# Mutating an antibody Fv against DNA primase

The starting design is an antibody Fv modelled against two helical stretches and nearby loops of DNA primase from Enterobacterales. Every structure and binding outcome here is computed, not measured.

Target: MPPQTRKLLLLIQQMAHAMAAEQQCALNTVRFTRRDIRDFTQWSDNQLKVHCQRLAEMEYLLVHGGSRGHLLQYELLWDGDGDSAHLSGLIMPV

Starting design: VH: QVQLVESGGGLIQPGGSLRLSCAASGFTISSYYMSWVRQAPGKGLEWVSVISPSGTILYADSVKGRFTISRDNSKNTLYLQMNSLRAEDTAVYYCARGLDAFSVPEYWGQGTLVTVSS VL: QSALTQPPSASGSPGQSVTISCTGTSSDSGFIDFVSWYQQHPGKAPKLMIYEGNERPSGVPDRFSGSKSGNTASLTVSGLQAEDEADYYCSSLGTGGTYVVFGGGTKLTVL

The two are predicted to dock like this:
Amino acid sequence: MPPQTRKLLLLIQQMAHAMAAEQQCALNTVRFTRRDIRDFTQWSDNQLKVHCQRLAEMEYLLVHGGSRGHLLQYELLWDGDGDSAHLSGLIMPV
Amino acid sequence: QVQLVESGGGLIQPGGSLRLSCAASGFTISSYYMSWVRQAPGKGLEWVSVISPSGTILYADSVKGRFTISRDNSKNTLYLQMNSLRAEDTAVYYCARGLDAFSVPEYWGQGTLVTVSS
Amino acid sequence: QSALTQPPSASGSPGQSVTISCTGTSSDSGFIDFVSWYQQHPGKAPKLMIYEGNERPSGVPDRFSGSKSGNTASLTVSGLQAEDEADYYCSSLGTGGTYVVFGGGTKLTVL
């Protein structure tokens, strides 16, 4: 995983934990938008588009909606465990 | 010039409450990540809490439910409300400014001492 | 755990180079690219010396440098001077709901 993509994953995890605490809900029920990420991280829209797409392709984020007028939302799939190649199961050959 | 001045520290008994203040000048606190970081006497640095420009808040597990970070943007002042204080909360408390969420604090105040002792 | 591990002390003679290590656990090792280093003189607030692994803020001498290898970040102080005697802390982004973590600190003595 590229360093800047990994940095964004860590920041999204921090944001999701803060949202879960504020909403008094389980982490896996948290949903967030690219605007939520921009407001938290202060990253540009172009950076977020590129890296969020990469995180979704690597299955660290699950994309919900984004068609037929539905708001595009993300779910964090990463449990915060493992910074090793073992978390790269998405890269494994079929 | 960027300046951060902490106040409100003192001696308190276990179970007591204190409110720390951090008066900021030379910048607008709502534009930055603002943190409290503490240092027990003779010990290392420990992050306590952060508030993002958007108002998103995180706490260290050791203080969750007891400490509340807040800010008053009209007074350009950061606060830490500390309740149910314990002996292990004894430390110098620093107010610190970070540029963004991935930059650790770059400007620090001189700290205010909180002593929790019976 | 989430802790960054530093040696408790380091020493060197004036003009020499000293390297201070900062090692993450496997749960924290993914953050080594974003390590910061702080200098703290007795009774003073920490001062940022290195950020993002190897960047220096304006006003920090280039004899302070950061590097990384594997799960270890390093601060190197070359051309050691008496005023470099201080405590040094590494710091990195935290995981989960933790914003940042700090190492335990290293006391640098100039002989």

Numbering is sequential along each chain. Heavy-chain Tyr33, Ser52 and Thr56 gather around target Phe40. Light-chain Phe34 lies against target Pro3, Lys7 and Leu10, light-chain Glu52 forms a salt bridge with that lysine, and the CDR-L3 backbone hydrogen-bonds to target Gln13 and Gln14. Each trial mutates the parent, the best design so far.

## Light-chain G30N/T95F/G96T

Problem: Would the G30N/T95F/G96T variant be preferred over the parent?

Solution: No, the parent is predicted to bind better. Light-chain Asn30 gains a backbone hydrogen bond to target Arg6, Phe95 meets target Leu10, Trp78 and Gly80, and Thr96 keeps the backbone bond to target Gln13. Heavy-chain Phe102 loses target Trp43, however, and the gains apparently fall short of the costs.

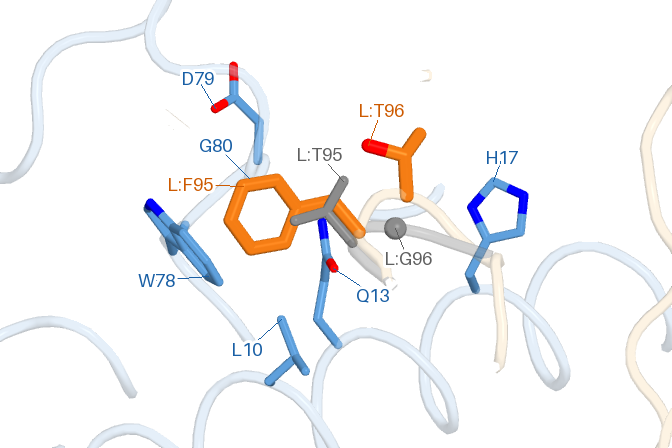
Light-chain G96T/T95F near target Leu10, Gln13 and Trp78, with old side chains gray, new ones orange and target residues blue. These views use one predicted model apiece and draw its polar contacts as dashes; only those that persist from model to model count as bonds in the text.

## Heavy-chain S52Q/T56M, light-chain Y99H

Problem: Is the S52Q/T56M/Y99H variant a stronger or weaker binder than the parent?

Solution: Much weaker, by prediction. Heavy-chain Ser52 and Thr56 rest against target Phe40 in the parent, while light-chain Tyr99 makes a backbone bond to target Gln14. The variant cannot be placed reliably; longer side chains may crowd the target's ring.

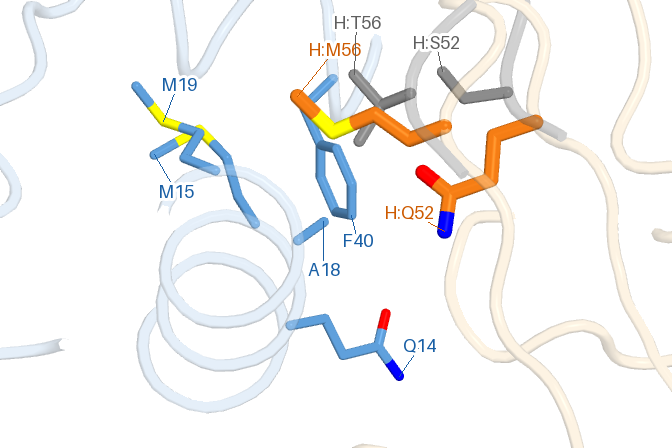
Heavy-chain T56M/S52Q near target Ala18 and Phe40.

## Heavy-chain F102V, light-chain G96N/Y99F

Problem: What does F102V/G96N/Y99F do to binding?

Solution: It strengthens predicted binding, and this variant becomes the parent. Light-chain Asn96 adds a side-chain hydrogen bond to target Gln13, and Phe99 packs against target Gln14, both keeping their backbone bonds. Heavy-chain Leu58 gains target His17, while Val102 gives up most of phenylalanine's contact with target Lys7, Leu11 and Trp43. Pairing two amides plausibly helps, though no mutation is tested alone.

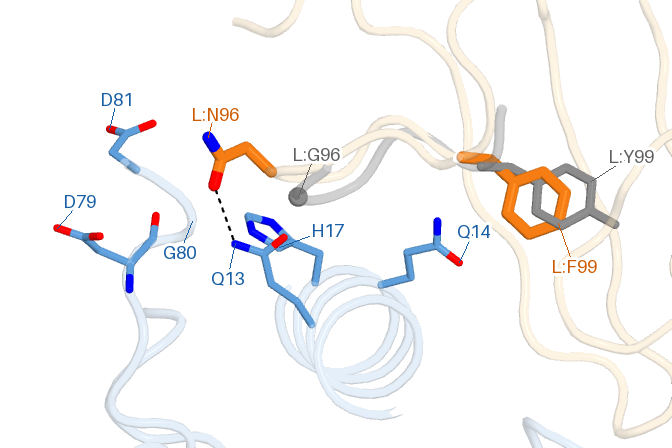
Light-chain G96N/Y99F near target Gln13, Gln14 and His17.

## Light-chain F34Y/E52G/G94N

Problem: Can the F34Y/E52G/G94N variant out-bind the parent?

Solution: No, it is predicted to fall far short, with no dependable pose. Light-chain Gly52 cannot keep glutamate's salt bridge to target Lys7. Light-chain Tyr34 adds a hydroxyl to a ring lying against target Arg6, Lys7 and Leu10, and Asn94 adds bulk near target Gln14. Any of these could contribute.

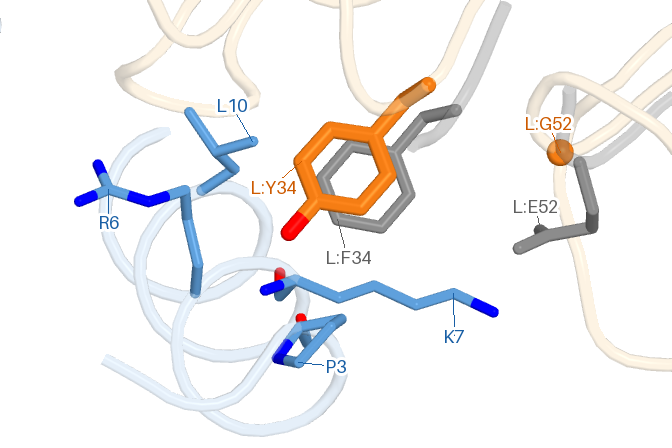
Light-chain F34Y/E52G overlaid on the parent's pose, near target Lys7 and Leu10.

## Light-chain S27V/G97R/T98I

Problem: Would the S27V/G97R/T98I variant bind less well than the parent?

Solution: Yes, far less well in the prediction. Light-chain Val27 loses serine's faint contact with target Asp81 and Gly82. Two other faint contacts firm up: light-chain Arg97 packs against target His17, and Ile98 makes a backbone bond to target Gln14. But the pose shifts, and heavy-chain Leu58 loses both those residues, which may outweigh the gains.

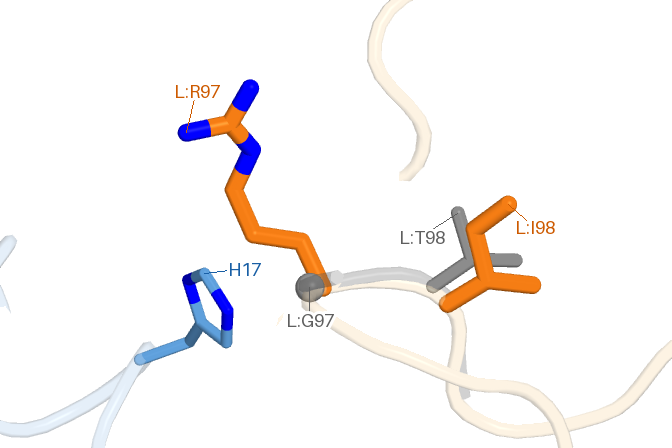
Light-chain T98I/G97R near target His17.

## Heavy-chain Y33M/I57V, light-chain G97I

Problem: Does Y33M/I57V/G97I make this a better binder?

Solution: No, a far worse one, as modelled. Heavy-chain Met33 still touches target Phe40 but lacks tyrosine's hydrogen bond to its backbone, a plausible cost. Heavy-chain position 57 stays marginal. Light-chain Ile97 settles against target His17 as heavy-chain Leu58 leaves it, and light-chain Phe34 loses target Leu10.

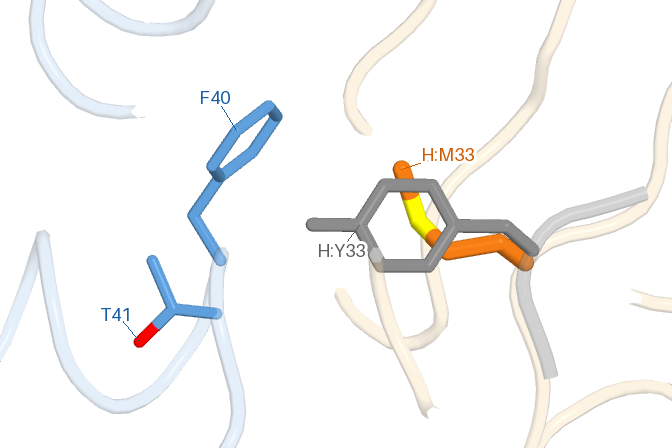
Heavy-chain Y33M near target Phe40 and Thr41.

## Heavy-chain Y33R, light-chain E52M/N96Q

Problem: Would the Y33R/E52M/N96Q variant be preferred for engaging the target?

Solution: No, the parent is predicted to bind far better. The variant's placement is uncertain, but it alters three polar contacts: heavy-chain Tyr33 to the target's Phe40 backbone, light-chain Glu52 to target Lys7, and light-chain Asn96 to target Gln13. Uncharged methionine cannot replace the salt bridge.

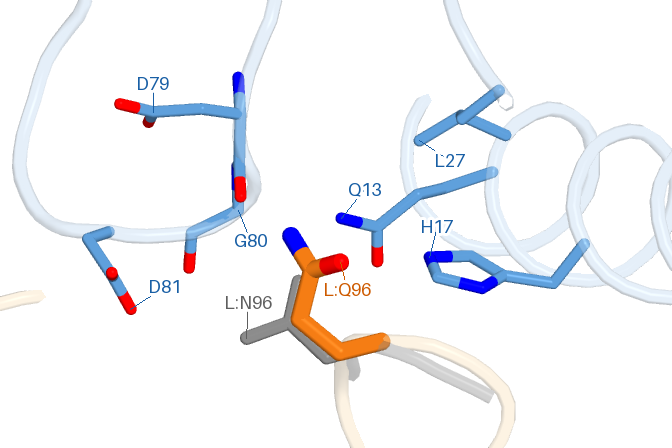
Light-chain N96Q overlaid on the parent's pose, near target Gln13 and His17.

## Heavy-chain S52D, light-chain F34S/F99I

Problem: Is the S52D/F34S/F99I variant stronger or weaker than the parent?

Solution: Its computed binding is much weaker, and no clear pose emerges. Heavy-chain Asp52 would put a charge beside the target's nonpolar Phe40. The light chain also loses rings that cover target Arg6, Lys7, Leu10 and Gln14, probably weakening its packing.

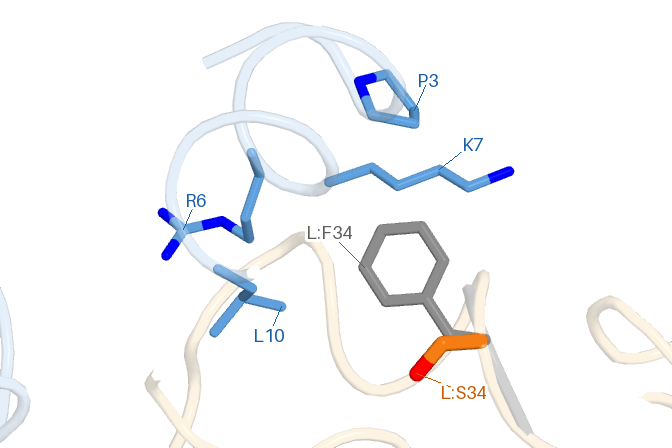
Light-chain F34S overlaid on the parent's pose, near target Arg6, Lys7 and Leu10.

## Heavy-chain D100N/A101D, light-chain L93I

Problem: What does D100N/A101D/L93I do to binding?

Solution: It strengthens predicted binding, and this variant becomes the parent. Heavy-chain Ala101 only grazes target Thr41, whereas Asp101 packs against and hydrogen-bonds to target Trp43. Heavy-chain position 100 still makes no steady contact, and light-chain Ile93 meets target Leu10 as leucine does. A carboxylate suits tryptophan's ring NH, making A101D a plausible but unisolated contributor.

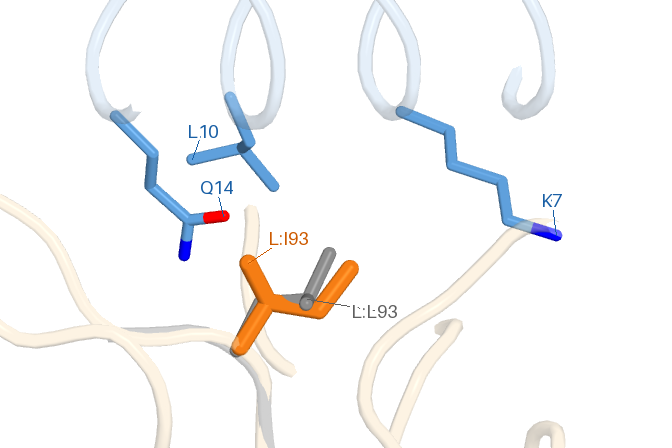
Light-chain L93I near target Lys7, Leu10 and Gln14.

## Heavy-chain S30D/I57T/V102L

Problem: Can the S30D/I57T/V102L variant out-bind the parent?

Solution: No, its predicted binding falls far short. Heavy-chain Leu102 trades valine's contact with target Lys7 for target Leu11, Gln14 and Phe40. Heavy-chain position 30 stays off the interface, and 57 still only brushes target Ala18. These contacts do not readily explain the drop.

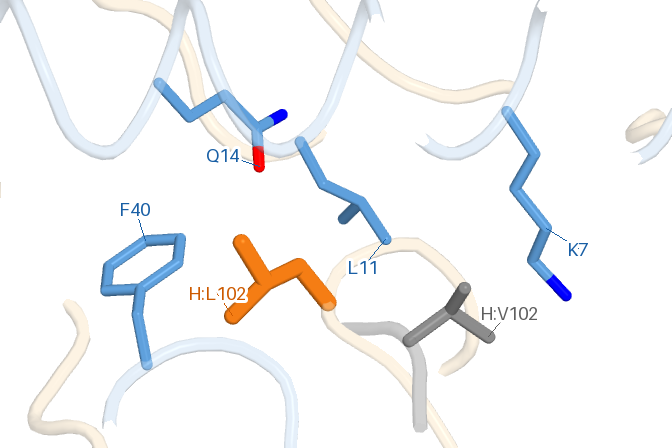
Heavy-chain V102L near target Lys7, Leu11, Gln14 and Phe40.

## Heavy-chain V102L, light-chain N54S/I93L

Problem: Would the V102L/N54S/I93L variant bind less well than the parent?

Solution: Yes, it is expected to bind far less well. The contacts offer no reason: heavy-chain Leu102 keeps target Lys7, light-chain Leu93 keeps target Leu10, and light-chain position 54 remains out of contact. V102L is shared with the previous trial, which casts suspicion on it without isolating it.

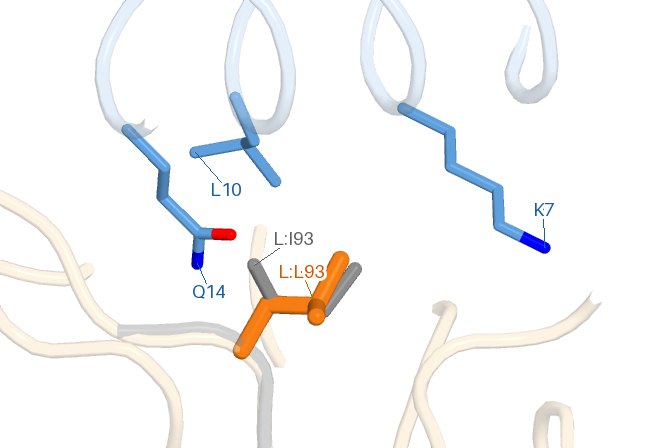
Light-chain I93L near target Lys7, Leu10 and Gln14.

## Heavy-chain P53R, light-chain D33G/F99I

Problem: Does P53R/D33G/F99I make this a better binder?

Solution: No, it is predicted to be far worse, and its pose is unresolved. In the parent, heavy-chain Pro53 rests on target Gln42, light-chain Asp33 skims target Pro3, and light-chain Phe99 makes a backbone bond to target Gln14. Removing proline and introducing glycine may loosen the loops, as might losing the aromatic ring.

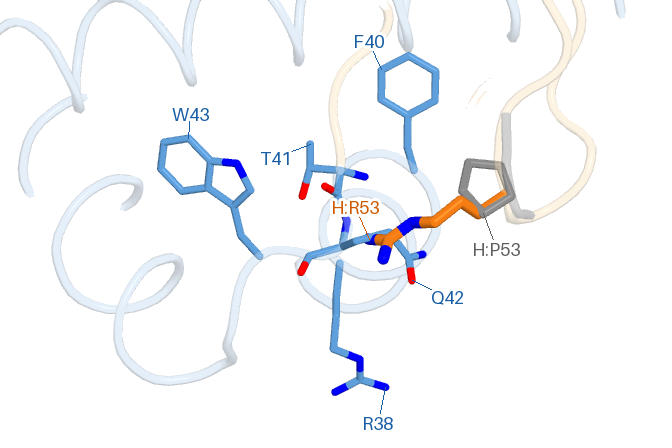
Heavy-chain P53R overlaid on the parent's pose, near target Phe40 and Gln42.

## Heavy-chain L58S/D101P, light-chain G30D

Problem: Would the L58S/D101P/G30D variant be preferred over the parent?

Solution: No, the parent's modelled binding is far better. Heavy-chain Ser58 loses leucine's packing against target Gln14, His17 and Ala18, and Pro101 touches target Trp43 without the hydrogen bond. Light-chain Asp30 gains a salt bridge to target Arg6, but repulsion from nearby target Asp83 may offset it.

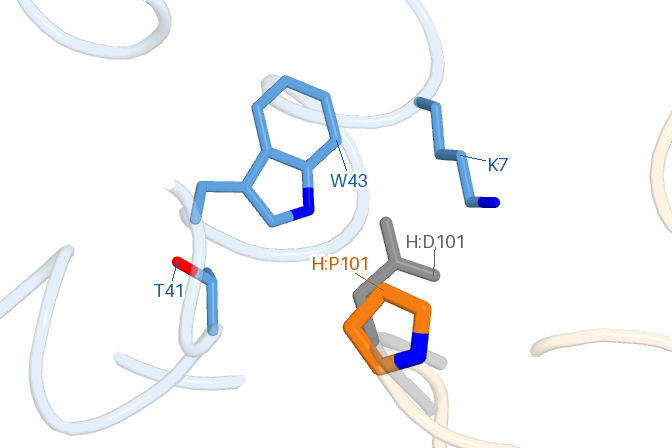
Heavy-chain D101P near target Lys7, Thr41 and Trp43.

## Heavy-chain S54E, light-chain G94P/F99W

Problem: Is the S54E/G94P/F99W variant a stronger or weaker binder?

Solution: Far weaker by prediction, with no trustworthy pose. Heavy-chain Glu54 would bring a like charge to where serine meets target Asp39. Light-chain Gly94 and Phe99 both make backbone bonds to target Gln14, an arrangement that rigid proline or bulky tryptophan could distort.

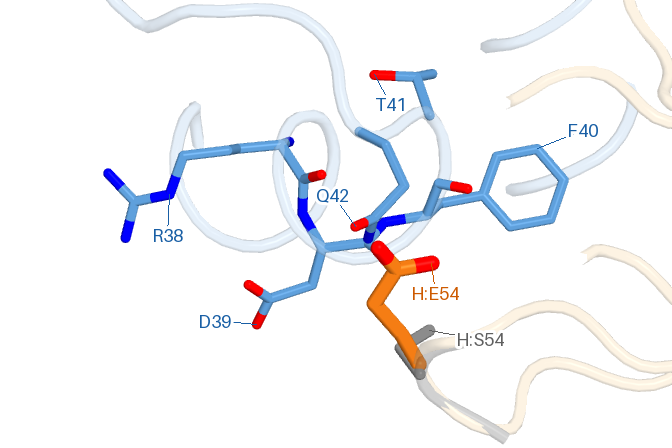
Heavy-chain S54E overlaid on the parent's pose, near target Arg38 and Asp39.

## Light-chain S27Y/G94N/F99N

Problem: Can the S27Y/G94N/F99N variant out-bind the parent?

Solution: No, it is computed to fall far short and cannot be positioned with confidence. All three parent residues bond through their backbones: light-chain Ser27 to target Gly82, and Gly94 and Phe99 to target Gln14. New side chains may disturb the loop shapes those bonds need.

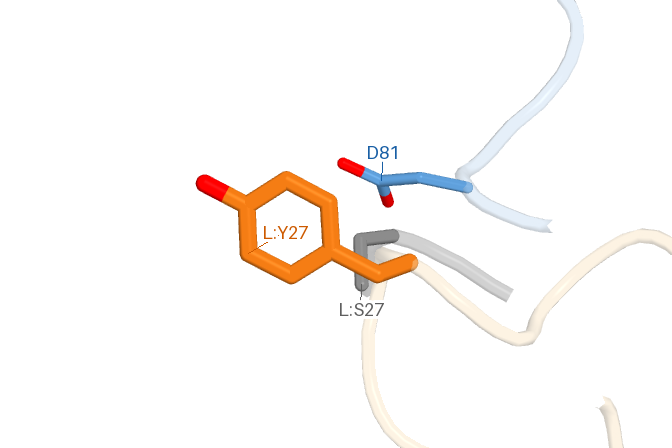
Light-chain S27Y overlaid on the parent's pose, near target Asp81.

## Heavy-chain S52G, light-chain F34D/F99W

Problem: Would the S52G/F34D/F99W variant bind less well than the parent?

Solution: Yes, far less well as modelled, with no settled pose. Light-chain Phe34 spans target Pro3, Arg6, Lys7 and Leu10, and aspartate probably cannot replace that packing despite the positive charges nearby. Heavy-chain Gly52 removes a side chain beside target Phe40, while light-chain Trp99 may crowd CDR-L3.

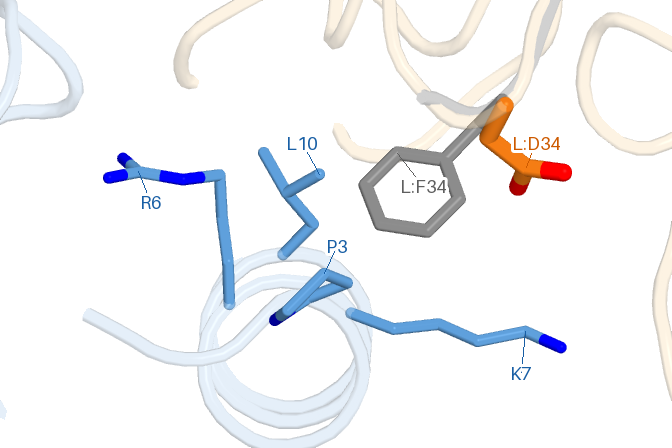
Light-chain F34D overlaid on the parent's pose, near target Pro3, Arg6, Lys7 and Leu10.

## Heavy-chain S52W/L58M, light-chain I93S

Problem: Does S52W/L58M/I93S make this a better binder?

Solution: No, a much worse one, by prediction. Heavy-chain Trp52 keeps contact with target Phe40 but may displace heavy-chain Tyr33, which loses its packing and hydrogen bond there. Heavy-chain Met58 retains only target Ala18. Light-chain Ser93 scarcely reaches target Leu10, although light-chain Phe31 gains that residue and target Trp78.

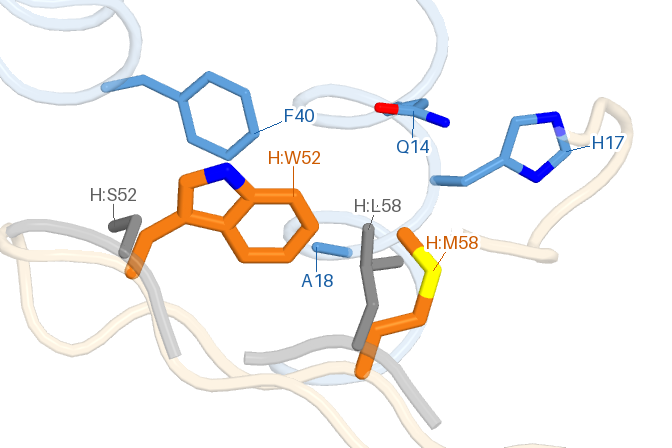
Heavy-chain L58M/S52W near target Gln14, His17, Ala18 and Phe40.

## The final design

The best design carries heavy-chain D100N/A101D/F102V and light-chain L93I/G96N/Y99F. It is predicted to bind far better than the start, with moderate confidence in its interface.

Final design: VH: QVQLVESGGGLIQPGGSLRLSCAASGFTISSYYMSWVRQAPGKGLEWVSVISPSGTILYADSVKGRFTISRDNSKNTLYLQMNSLRAEDTAVYYCARGLNDVSVPEYWGQGTLVTVSS VL: QSALTQPPSASGSPGQSVTISCTGTSSDSGFIDFVSWYQQHPGKAPKLMIYEGNERPSGVPDRFSGSKSGNTASLTVSGLQAEDEADYYCSSIGTNGTFVVFGGGTKLTVL

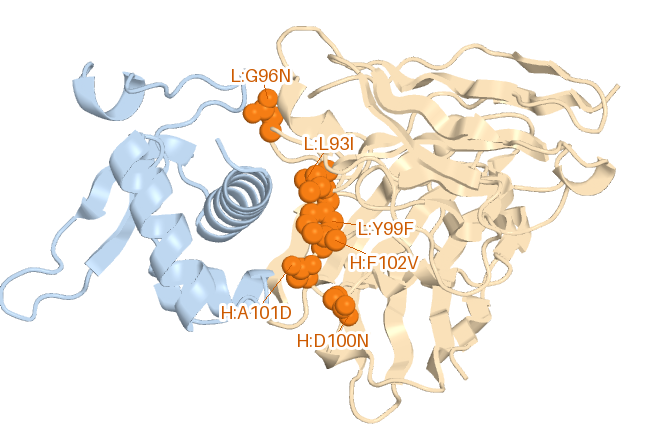
The final complex, with the target pale blue, the binder pale orange and side chains that differ from the start as orange spheres.

## What this target wants

Because mutations come in groups, preferences at single positions are inferences.

Along the target's first helix, the predictions favor light-chain Phe34 for broad packing, Glu52 opposite target Lys7, and an aliphatic residue such as Ile93 on target Leu10. Target Gln13 suits the amide of light-chain Asn96. Target Gln14 takes backbone bonds from CDR-L3, best with light-chain Gly94 and Phe99, while heavy-chain Leu58 supplies nonpolar packing against target Gln14, His17 and Ala18.

Around target Phe40 and Trp43, the predictions favor heavy-chain Tyr33 for its ring and hydroxyl, small Ser52, and hydrogen-bonding Asp101, with compact Val102 alongside.

They disfavor variants that replace light-chain Phe34, Glu52 or Gly94, put histidine, isoleucine, asparagine or tryptophan at light-chain 99, replace heavy-chain Tyr33, Ser52 or Leu58, or put leucine at heavy-chain 102. New contacts with target Arg6 or Trp78 do not rescue the variants that gain them, so the predictions favor preserving the central packing and hydrogen bonds before reaching for more.